Side-chain changes in a nanobody against a barstar family protein

The target was a barstar family protein from Intrasporangiaceae, possibly one domain of it. The site was an acidic, mostly helical surface that also displayed hydrophobic side chains.

Target sequence: MTTVLGPDTEIAPLVRSLRADGRVDLVPAGIDKAETLARFGEALGFPDWYGLNYDAMFDCLLQHVHGVDGVVHLVWDGTAPLRAEHPDVYEMVLRILGDAEEEKPHLRVTVVDR

Starting nanobody: QVQLVESGGGLVQAGGSLRLSCAASERTQYADSLGWFRQAPGKEREFVAAIKVSSGSTDYADSVKGRFTISRDNNKNTISLQMNSLKPEDTAVYYCAANFDSDDSIDPEDYKHWGQGTQVTVSS

The predicted pose of the binder on its target:
């Protein structure tokens, strides 16, 4: 179940706290669909075949956490401008992240709505 | 994998109605749009209707506006095309398709996944 934190969240303390419990992957939100998909690929090191679409993001995210021992915390930070300007992109990425959490129980997603 | 299977085609009199359905794989929930296209003999495949997966907004070809309605069901694994006031010129093979890559919902070249089609024949 995806956790959503408010705009007053301080990222450095959050990341330190999560690192005590597992690996932390930090993904800055983009301003639109293209930038958001690119930010996931860059931050998580998705392979060259990543087609910069939602379906590819889901597959690459599952592959990214496959076989990792222990908890993987994914922090999607700075989502407020995306949610305001492109709510359908925000909702689709949120769905993808939630579906990935369901598929991979060691993946924990935190969204920082700032 | 993405699979799309159309059903509901058949023979109908002009002025009549048909409802087409497309059973779609769960992966189509990640598509940008799902659409209906049609192809009459000797003609190129043409856009009929589309629905944006995330927003639910719809688009229609001018030739079918007011007569056809695209919809997506509660579980979002099925799209439908309600076709009313059918005309002989609506006779075609109708295809369900999925677009994962483009915000443009009307260009068949942006749709990479297609069903096998269902025949609609409108007799006078």
């Amino acid at each position: 179940m995806t956790t959503v934190l408010g705009p007053d969240t301080e990222i450095a303390p959050l990341v330190r706290s999560l690192r005590a419990d597992g690996r932390v992957d930090l993904v800055p939100a983009g301003i639109d669909k293209a930038e958001t998909l690119a930010r996931f690929g860059e931050a998580l090191g998705f392979p060259d075949w990543y087609g910069l679409n939602y379906d590819a993001m889901f597959d690459c995210l599952l592959q990214h956490v496959h076989g990792v021992d222990g908890v993987v915390h994914l922090v999607w930070d700075g989502t407020a401008p995306l949610r305001a300007e492109h709510p359908d992109v925000y909702e689709m990425v949120l769905r993808i992240l939630g579906d990935a959490e369901e598929e991979k129980p060691h993946l924990r997603v935190t969204v920082v709505d700032r | 994998q993405v699979q799309l299977v159309e059903s509901g085609g058949g023979l109908v009199q002009a002025g009549g109605s048909l409802r087409l359905s497309c059973a779609a794989s769960e992966r189509t929930q990640y598509a940008d749009s799902l659409g209906w296209f049609r192809q009459a003999p000797g003609k190129e495949r043409e856009f009929v209707a589309a629905i944006k997966v995330s927003s639910g907004s719809t688009d229609y070809a001018d030739s079918v506006k007011g007569r056809f309605t695209i919809s997506r069901d509660n579980n979002k694994n099925t799209i439908s095309l309600q076709m009313n006031s059918l005309k002989p010129e609506d006779t075609a093979v109708y295809y369900c398709a999925a677009n994962f890559d483009s915000d443009d919902s009307i260009d068949p070249e942006d749709y990479k996944h297609w069903g096998q089609g269902t025949q609609v024949t409108v007799s006078s």

Every structure and binding effect here was computed rather than measured. Numbering runs sequentially along each chain, not by an antibody scheme.

The target's site included Lys33, a stretch from Asn53 to Asp59, and helical residues from Pro87 to Asp99. All mutations were in the nanobody's binding loops, CDR1 to CDR3. Each variant was built on, and compared with, the best design so far, called the working design, which was initially the starting nanobody.

1. For the p.Tyr30Leu and p.Phe100Trp variant, we'd expect binding to be far weaker than the working design's. Tyr30 in CDR1 had rested against the target's Tyr54, Asp55, Phe58 and Ile96 and hydrogen-bonded to Asp99, while Phe100 in CDR3 lay against Asp55. The variant could not be placed reliably, so its contacts were unknown. Losing one ring or enlarging the other may have spoiled the fit.

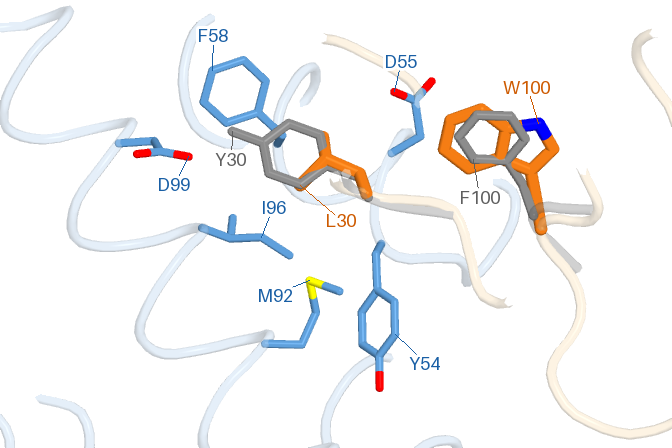
Mutations p.Tyr30Leu and p.Phe100Trp, overlaid on the earlier pose near target Asp55 and Phe58, with old side chains gray, new ones orange and target residues blue. In every panel, a dashed line is a polar contact in that particular model; the text follows the consensus of the predictions, so the two can differ.

2. With p.Arg27Leu and p.Asp103Ser, predicted affinity sank below the working design's. Arg27 in CDR1 had formed salt bridges with the target's Asp55 and Asp59 and a hydrogen bond to the Asp55 backbone. Asp103 in CDR3 had paired with target Lys33. Neutral replacements could not preserve these charge pairs, and no dependable pose emerged.

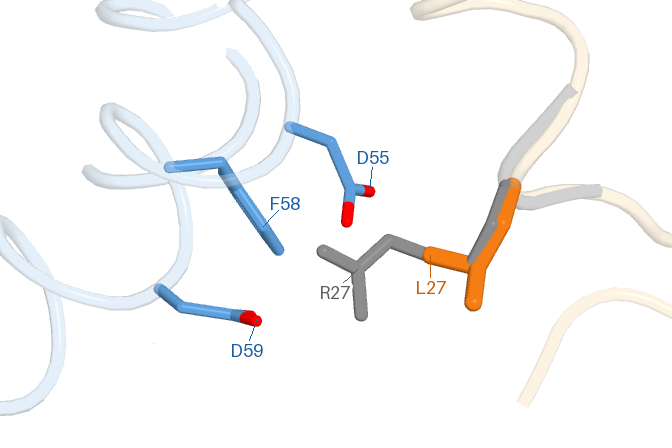
Mutation p.Arg27Leu, overlaid on the earlier pose beside target Asp55, Phe58 and Asp59.

3. In the presence of p.Val53Ile and p.Ser54Arg, modelled binding appeared diminished. Both original CDR2 residues had only grazed the target's Met92, with Ser54 also brushing Asp88. Such light contacts did not explain the loss, and the new arrangement was uncertain.

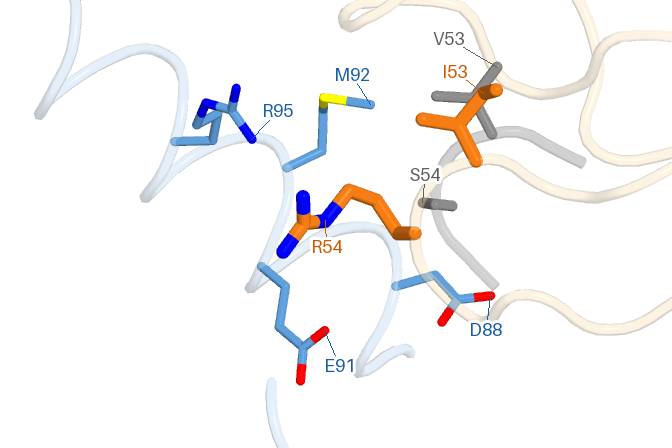
Mutations p.Val53Ile and p.Ser54Arg near target Asp88, Glu91, Met92 and Arg95.

4. For p.Arg27Val with p.Tyr30Arg, we'd expect much weaker binding. Valine removed the charge facing the target's Asp55 and Asp59, while arginine put a charge where a ring had met target Phe58 and Ile96. Either could have been costly, and the complex was poorly defined.

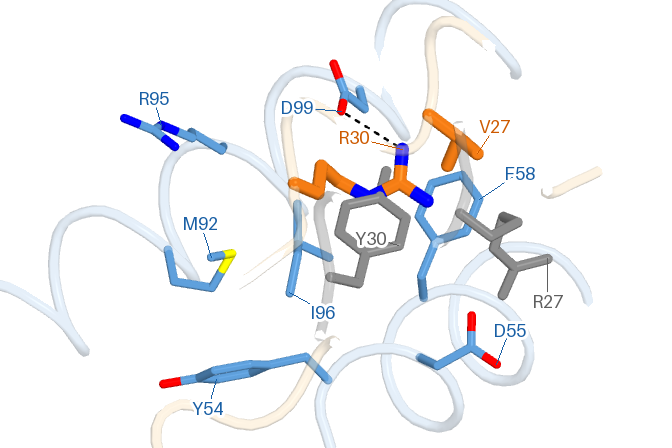
Mutations p.Arg27Val and p.Tyr30Arg near target Asp55, Phe58, Ile96 and Asp99.

5. The predicted affinity of the p.Arg27Tyr and p.Asp103Trp variant fell far below the working design's. Bulky aromatics replaced the charges that had paired with the target's Asp55, Asp59 and Lys33. No trustworthy pose resulted, suggesting that extra surface did not make up for lost charge pairing.

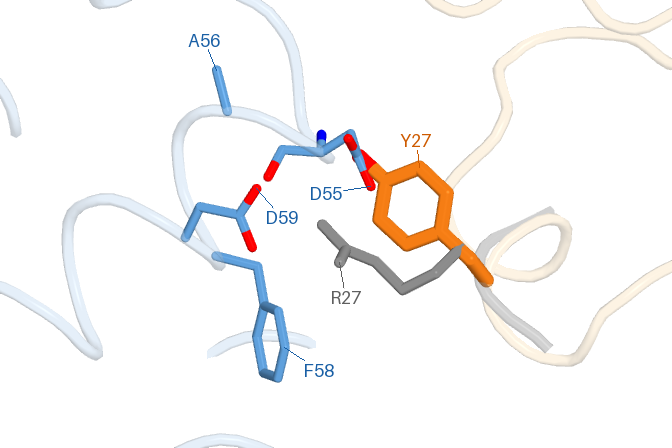
Mutation p.Arg27Tyr, overlaid on the earlier pose near target Asp55, Ala56, Phe58 and Asp59.

6. With p.Tyr30Ile and p.Asp101Asn, computed binding appeared greatly diminished. Branched isoleucine lacked the flat face that tyrosine had offered the target's Tyr54 and Phe58. Asp101 in CDR3 had hydrogen-bonded to target Asn53. Asparagine could in principle do likewise, but the pose was too uncertain to tell.

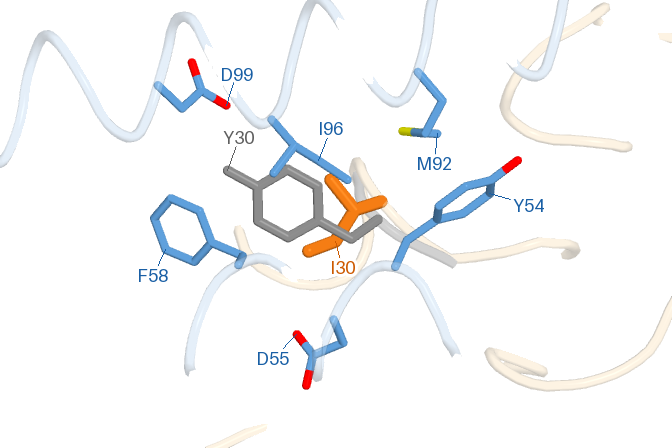
Mutation p.Tyr30Ile, overlaid on the earlier pose near target Tyr54, Phe58 and Ile96.

7. For p.Arg27Tyr with p.Asp103Tyr, we'd expect binding to be far weaker than the working design's. The charges facing the target's Asp55, Asp59 and Lys33 were again gone, and placement was unreliable. Using a smaller ring than tryptophan at nanobody position 103 brought no rescue.

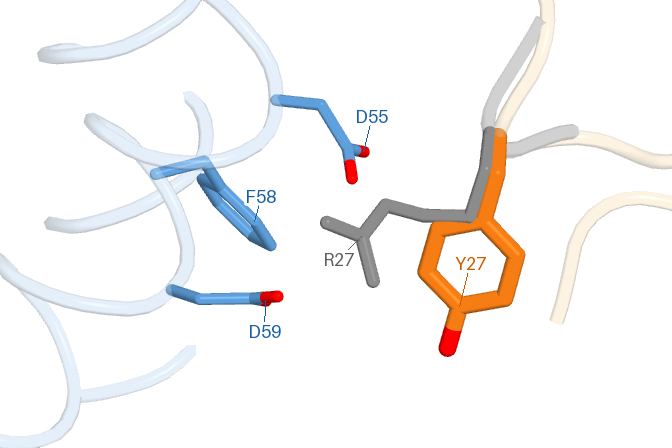
Mutation p.Arg27Tyr, overlaid on the earlier pose beside target Asp55, Phe58 and Asp59.

8. The p.Tyr30Ala and p.Val53Ala variant's predicted affinity dropped steeply, and its position on the target was unresolved. Tyr30 had made extensive contact, whereas Val53 had only skimmed target Met92. The missing ring was therefore the likelier cause, although the mutations were not tested separately.

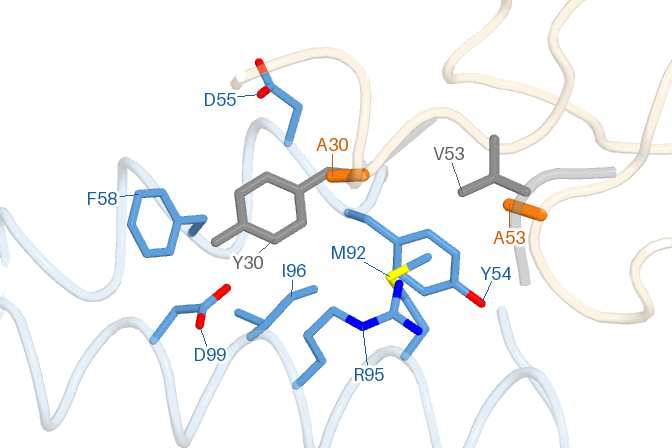
Mutations p.Tyr30Ala and p.Val53Ala, overlaid on the earlier pose near target Phe58, Met92 and Ile96.

9. In the presence of p.Arg27Val and p.Asp101Ser, modelled binding appeared sharply reduced. Valine could not form salt bridges with the target's Asp55 and Asp59, and the shorter serine may not have reached target Asn53. No convincing pose was available to check this.

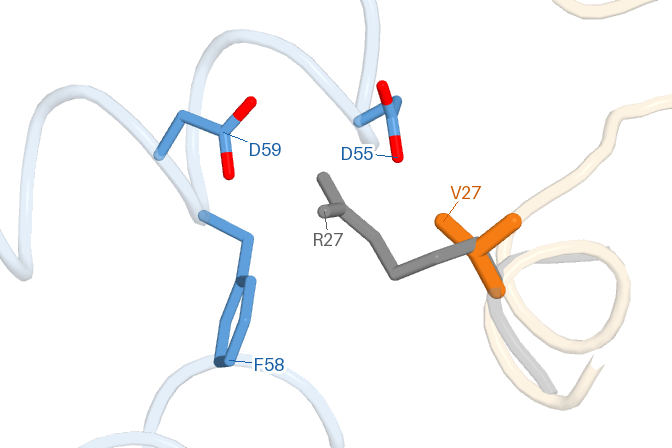
Mutation p.Arg27Val, overlaid on the earlier pose near target Asp55, Phe58 and Asp59.

10. For p.Tyr30Phe with p.Asp101Glu, we'd expect weaker binding. Phenylalanine kept the ring but lacked the hydroxyl for bonding to the target's Asp99. Glutamate kept the charge but lengthened the side chain that had met target Asn53. The pose was doubtful, leaving the cause open.

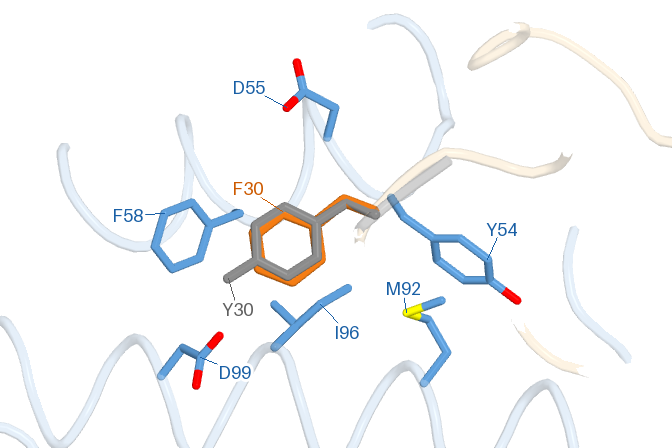
Mutation p.Tyr30Phe near target Tyr54, Phe58, Ile96 and Asp99.

11. With p.Gln29Arg and p.Tyr30Phe, predicted affinity rose above the working design's. Gln29 in CDR1 had only brushed the target's Met92, Arg95 and Asp99, whereas Arg29 formed a salt bridge with Asp99. Phe30 kept the ring's packing and also lay against Asp99, so arginine may have replaced the hydroxyl as that acid's polar partner. Elsewhere, nanobody Ser54 settled against target Met92, and Arg27 lost its backbone hydrogen bond. This became the working design.

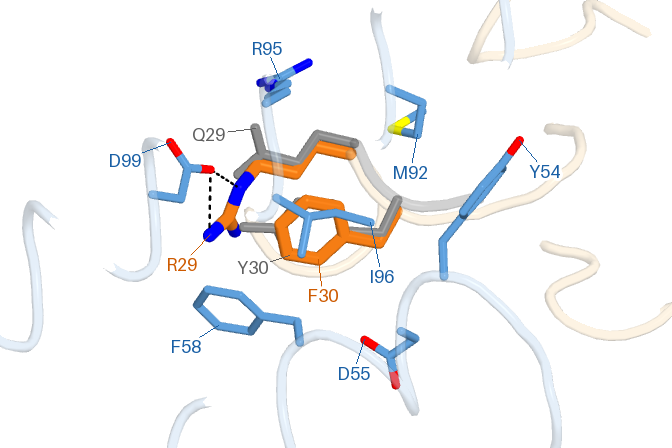
Mutations p.Gln29Arg and p.Tyr30Phe near target Phe58, Arg95, Ile96 and Asp99.

12. In the presence of p.Ser54Arg and p.Asp103Glu, computed binding appeared much diminished, with no well-defined pose. Ser54 had by now hydrogen-bonded to the target's Asp88 and packed against Asp88 and Met92, while Asp103 had paired with Lys33. Arginine at 54 had featured in two setbacks, perhaps because it was too long or approached target Arg95.

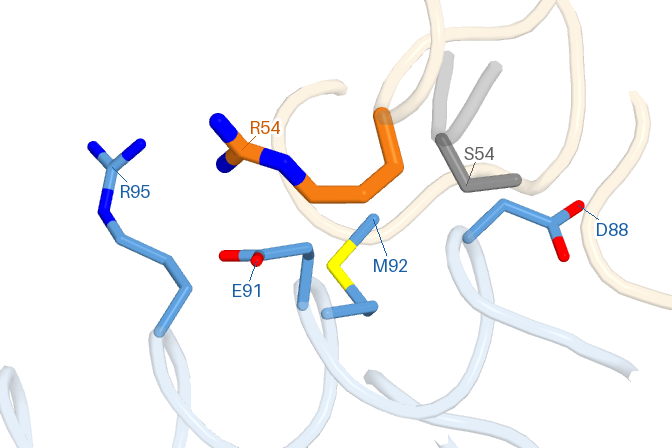
Mutation p.Ser54Arg near target Asp88, Glu91, Met92 and Arg95.

13. For p.Phe30Leu with p.Phe100Trp, we'd expect far weaker binding. Phe30 had covered the patch around the target's Phe58 and Ile96, and Phe100 had rested on Asp55. As in variant 1, leucine and tryptophan gave no reliable placement, suggesting that shape mattered as well as hydrophobicity.

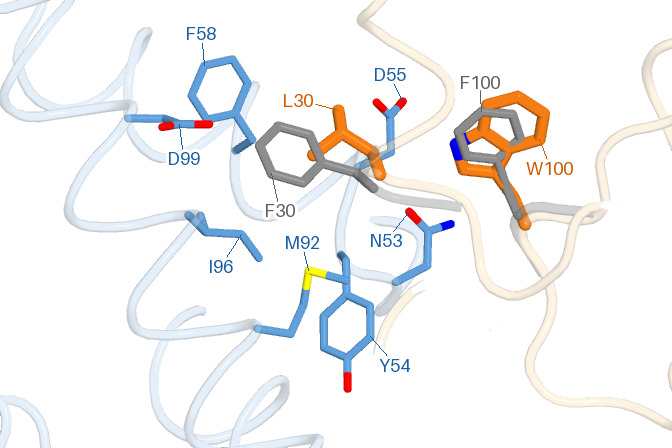
Mutations p.Phe30Leu and p.Phe100Trp, overlaid on the earlier pose near target Asp55, Phe58 and Ile96.

14. The p.Ser54Val and p.Ser55Phe variant's predicted affinity exceeded the working design's. Val54 gave up serine's hydrogen bond to the target's Asp88 but packed against Asp88, Glu91 and Met92, and gained a backbone hydrogen bond with Arg95. Phe55 extended serine's contact with target Asp88 to Pro87 and Glu91. Broader CDR2 packing apparently outweighed two losses in CDR3: the Asp101 bond to target Asn53 and the Asp103 bridge to target Lys33. Both mutations were carried forward.

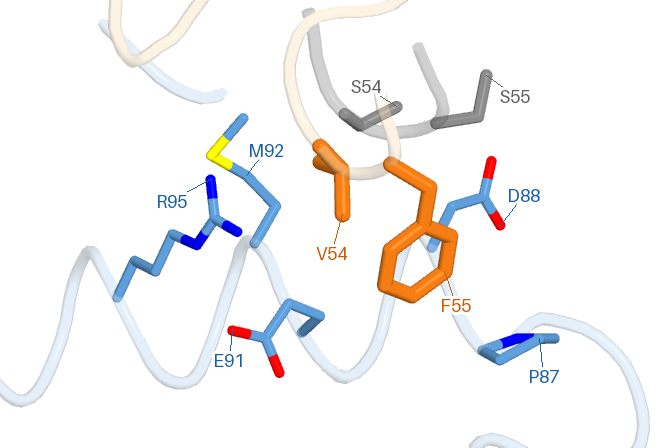
Mutations p.Ser54Val and p.Ser55Phe near target Pro87, Asp88, Glu91, Met92 and Arg95.

15. With p.Arg27Phe and p.Asp32Ser, modelled binding appeared greatly weakened. Arg27 had bridged the target's Asp55 and Asp59 and regained its backbone hydrogen bond, while Asp32 in CDR1 had paired with target Lys33. Removing both charges probably stripped the loop of its electrostatic anchors, and no credible pose remained.

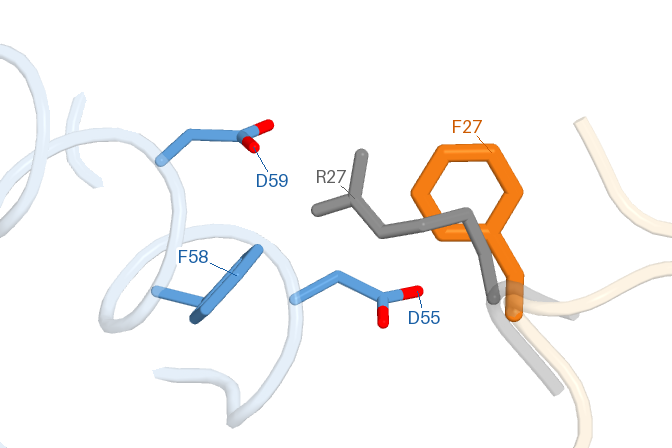
Mutation p.Arg27Phe beside target Asp55, Phe58 and Asp59.

16. For p.Phe100Tyr with p.Ile106Thr, we'd expect binding to be stronger than the working design's. Tyr100 lay against the target's Asp55 just as phenylalanine had, and neither residue at CDR3 position 106 made lasting contact with the target. The contacts did not explain the gain. Both mutations entered the working design.

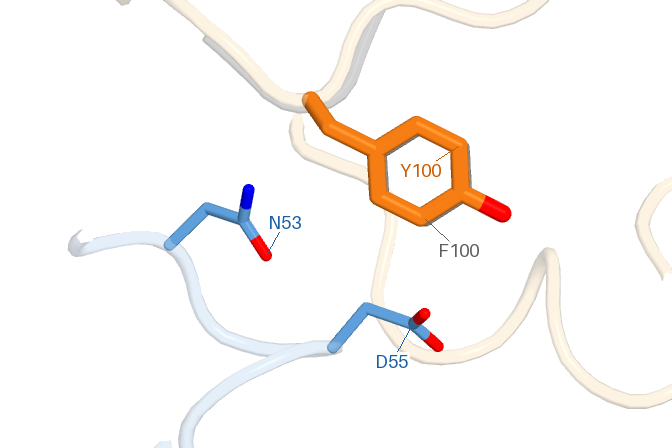
Mutation p.Phe100Tyr beside target Asn53 and Asp55.

17. With p.Phe30Tyr and p.Phe55Ser, both reversions, predicted affinity fell below the working design's. Tyr30 recovered its hydrogen bond to the target's Asp99 and also touched Arg95, but Ser55 only grazed Asp88 where the ring had covered Pro87, Asp88 and Glu91. Target Arg95 lost its backbone hydrogen bond with nanobody Val54 and made one with Arg29, which packed against it and brought two positive charges together. Lost packing or repulsion could each have contributed.

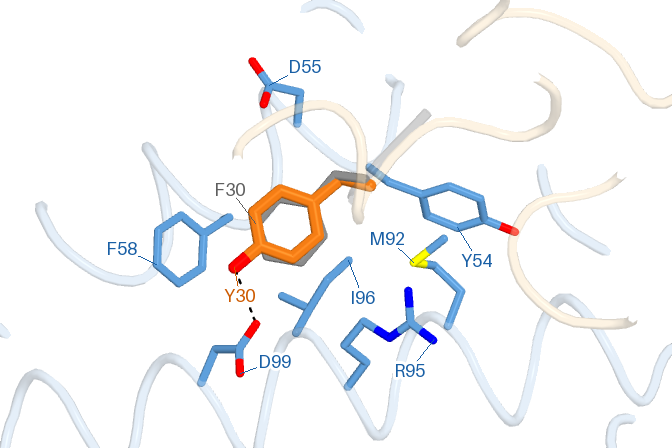
Mutation p.Phe30Tyr near target Phe58, Arg95, Ile96 and Asp99.

18. In the presence of p.Phe30Tyr and p.Tyr100Leu, computed binding appeared strongly diminished. Tyr30 again bonded to the target's Asp99, and target Arg95 again traded nanobody Val54 for Arg29, implicating the shared tyrosine in that rearrangement. Leu100 still touched target Asp55. The larger loss hinted that an aromatic ring mattered at position 100, though no variant isolated this.

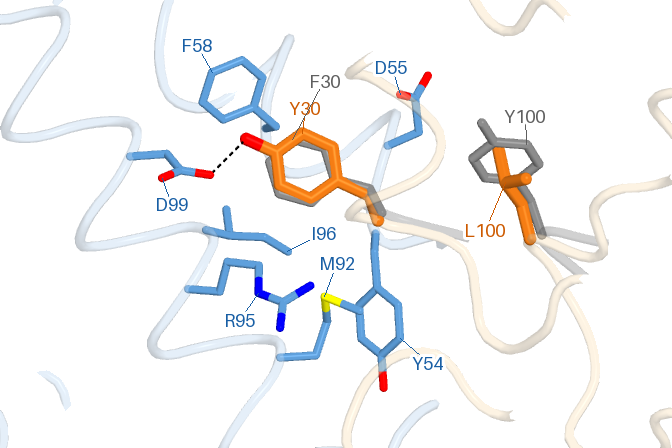
Mutations p.Phe30Tyr and p.Tyr100Leu near target Asp55, Phe58, Arg95 and Asp99.

The best design overall was variant 16, which carried p.Gln29Arg, p.Tyr30Phe, p.Ser54Val, p.Ser55Phe, p.Phe100Tyr and p.Ile106Thr. It was predicted to bind far better than the starting nanobody, with a confidently modelled interface.

Final sequence: QVQLVESGGGLVQAGGSLRLSCAASERTRFADSLGWFRQAPGKEREFVAAIKVVFGSTDYADSVKGRFTISRDNNKNTISLQMNSLKPEDTAVYYCAANYDSDDSTDPEDYKHWGQGTQVTVSS

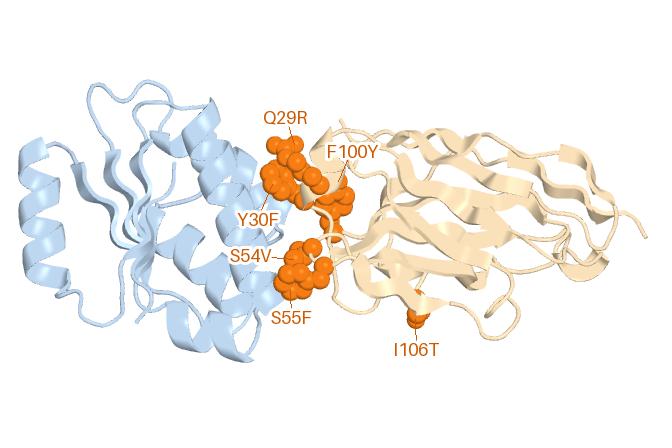
The final complex, with the target pale blue, the nanobody pale orange and side chains that differ from the start as orange spheres.

Because mutations came in pairs, the lessons for single positions remained inferences. In CDR1, the predictions favored complementary charges around an aromatic ring: Arg27 for the target's Asp55 and Asp59, Arg29 for its Asp99, Asp32 for its Lys33, and Phe30 against its Tyr54, Phe58 and Ile96. In CDR2, they favored compact, hydrophobic Val54 against target Met92 and aromatic Phe55 over target Pro87, Asp88 and Glu91. In CDR3, they favored Tyr100 against target Asp55. The starting contacts of nanobody Asp101 and Asp103 appeared dispensable, and Asp103 ended up near the like charge of target Asp88, although no variant replacing either improved predicted binding.

The predictions argued against nanobody variants that removed Arg27, lacked a ring at 30, put arginine at 54, or used leucine or tryptophan at 100. They also disfavored those that restored Tyr30 beside Arg29, which brought that arginine close to the target's Arg95.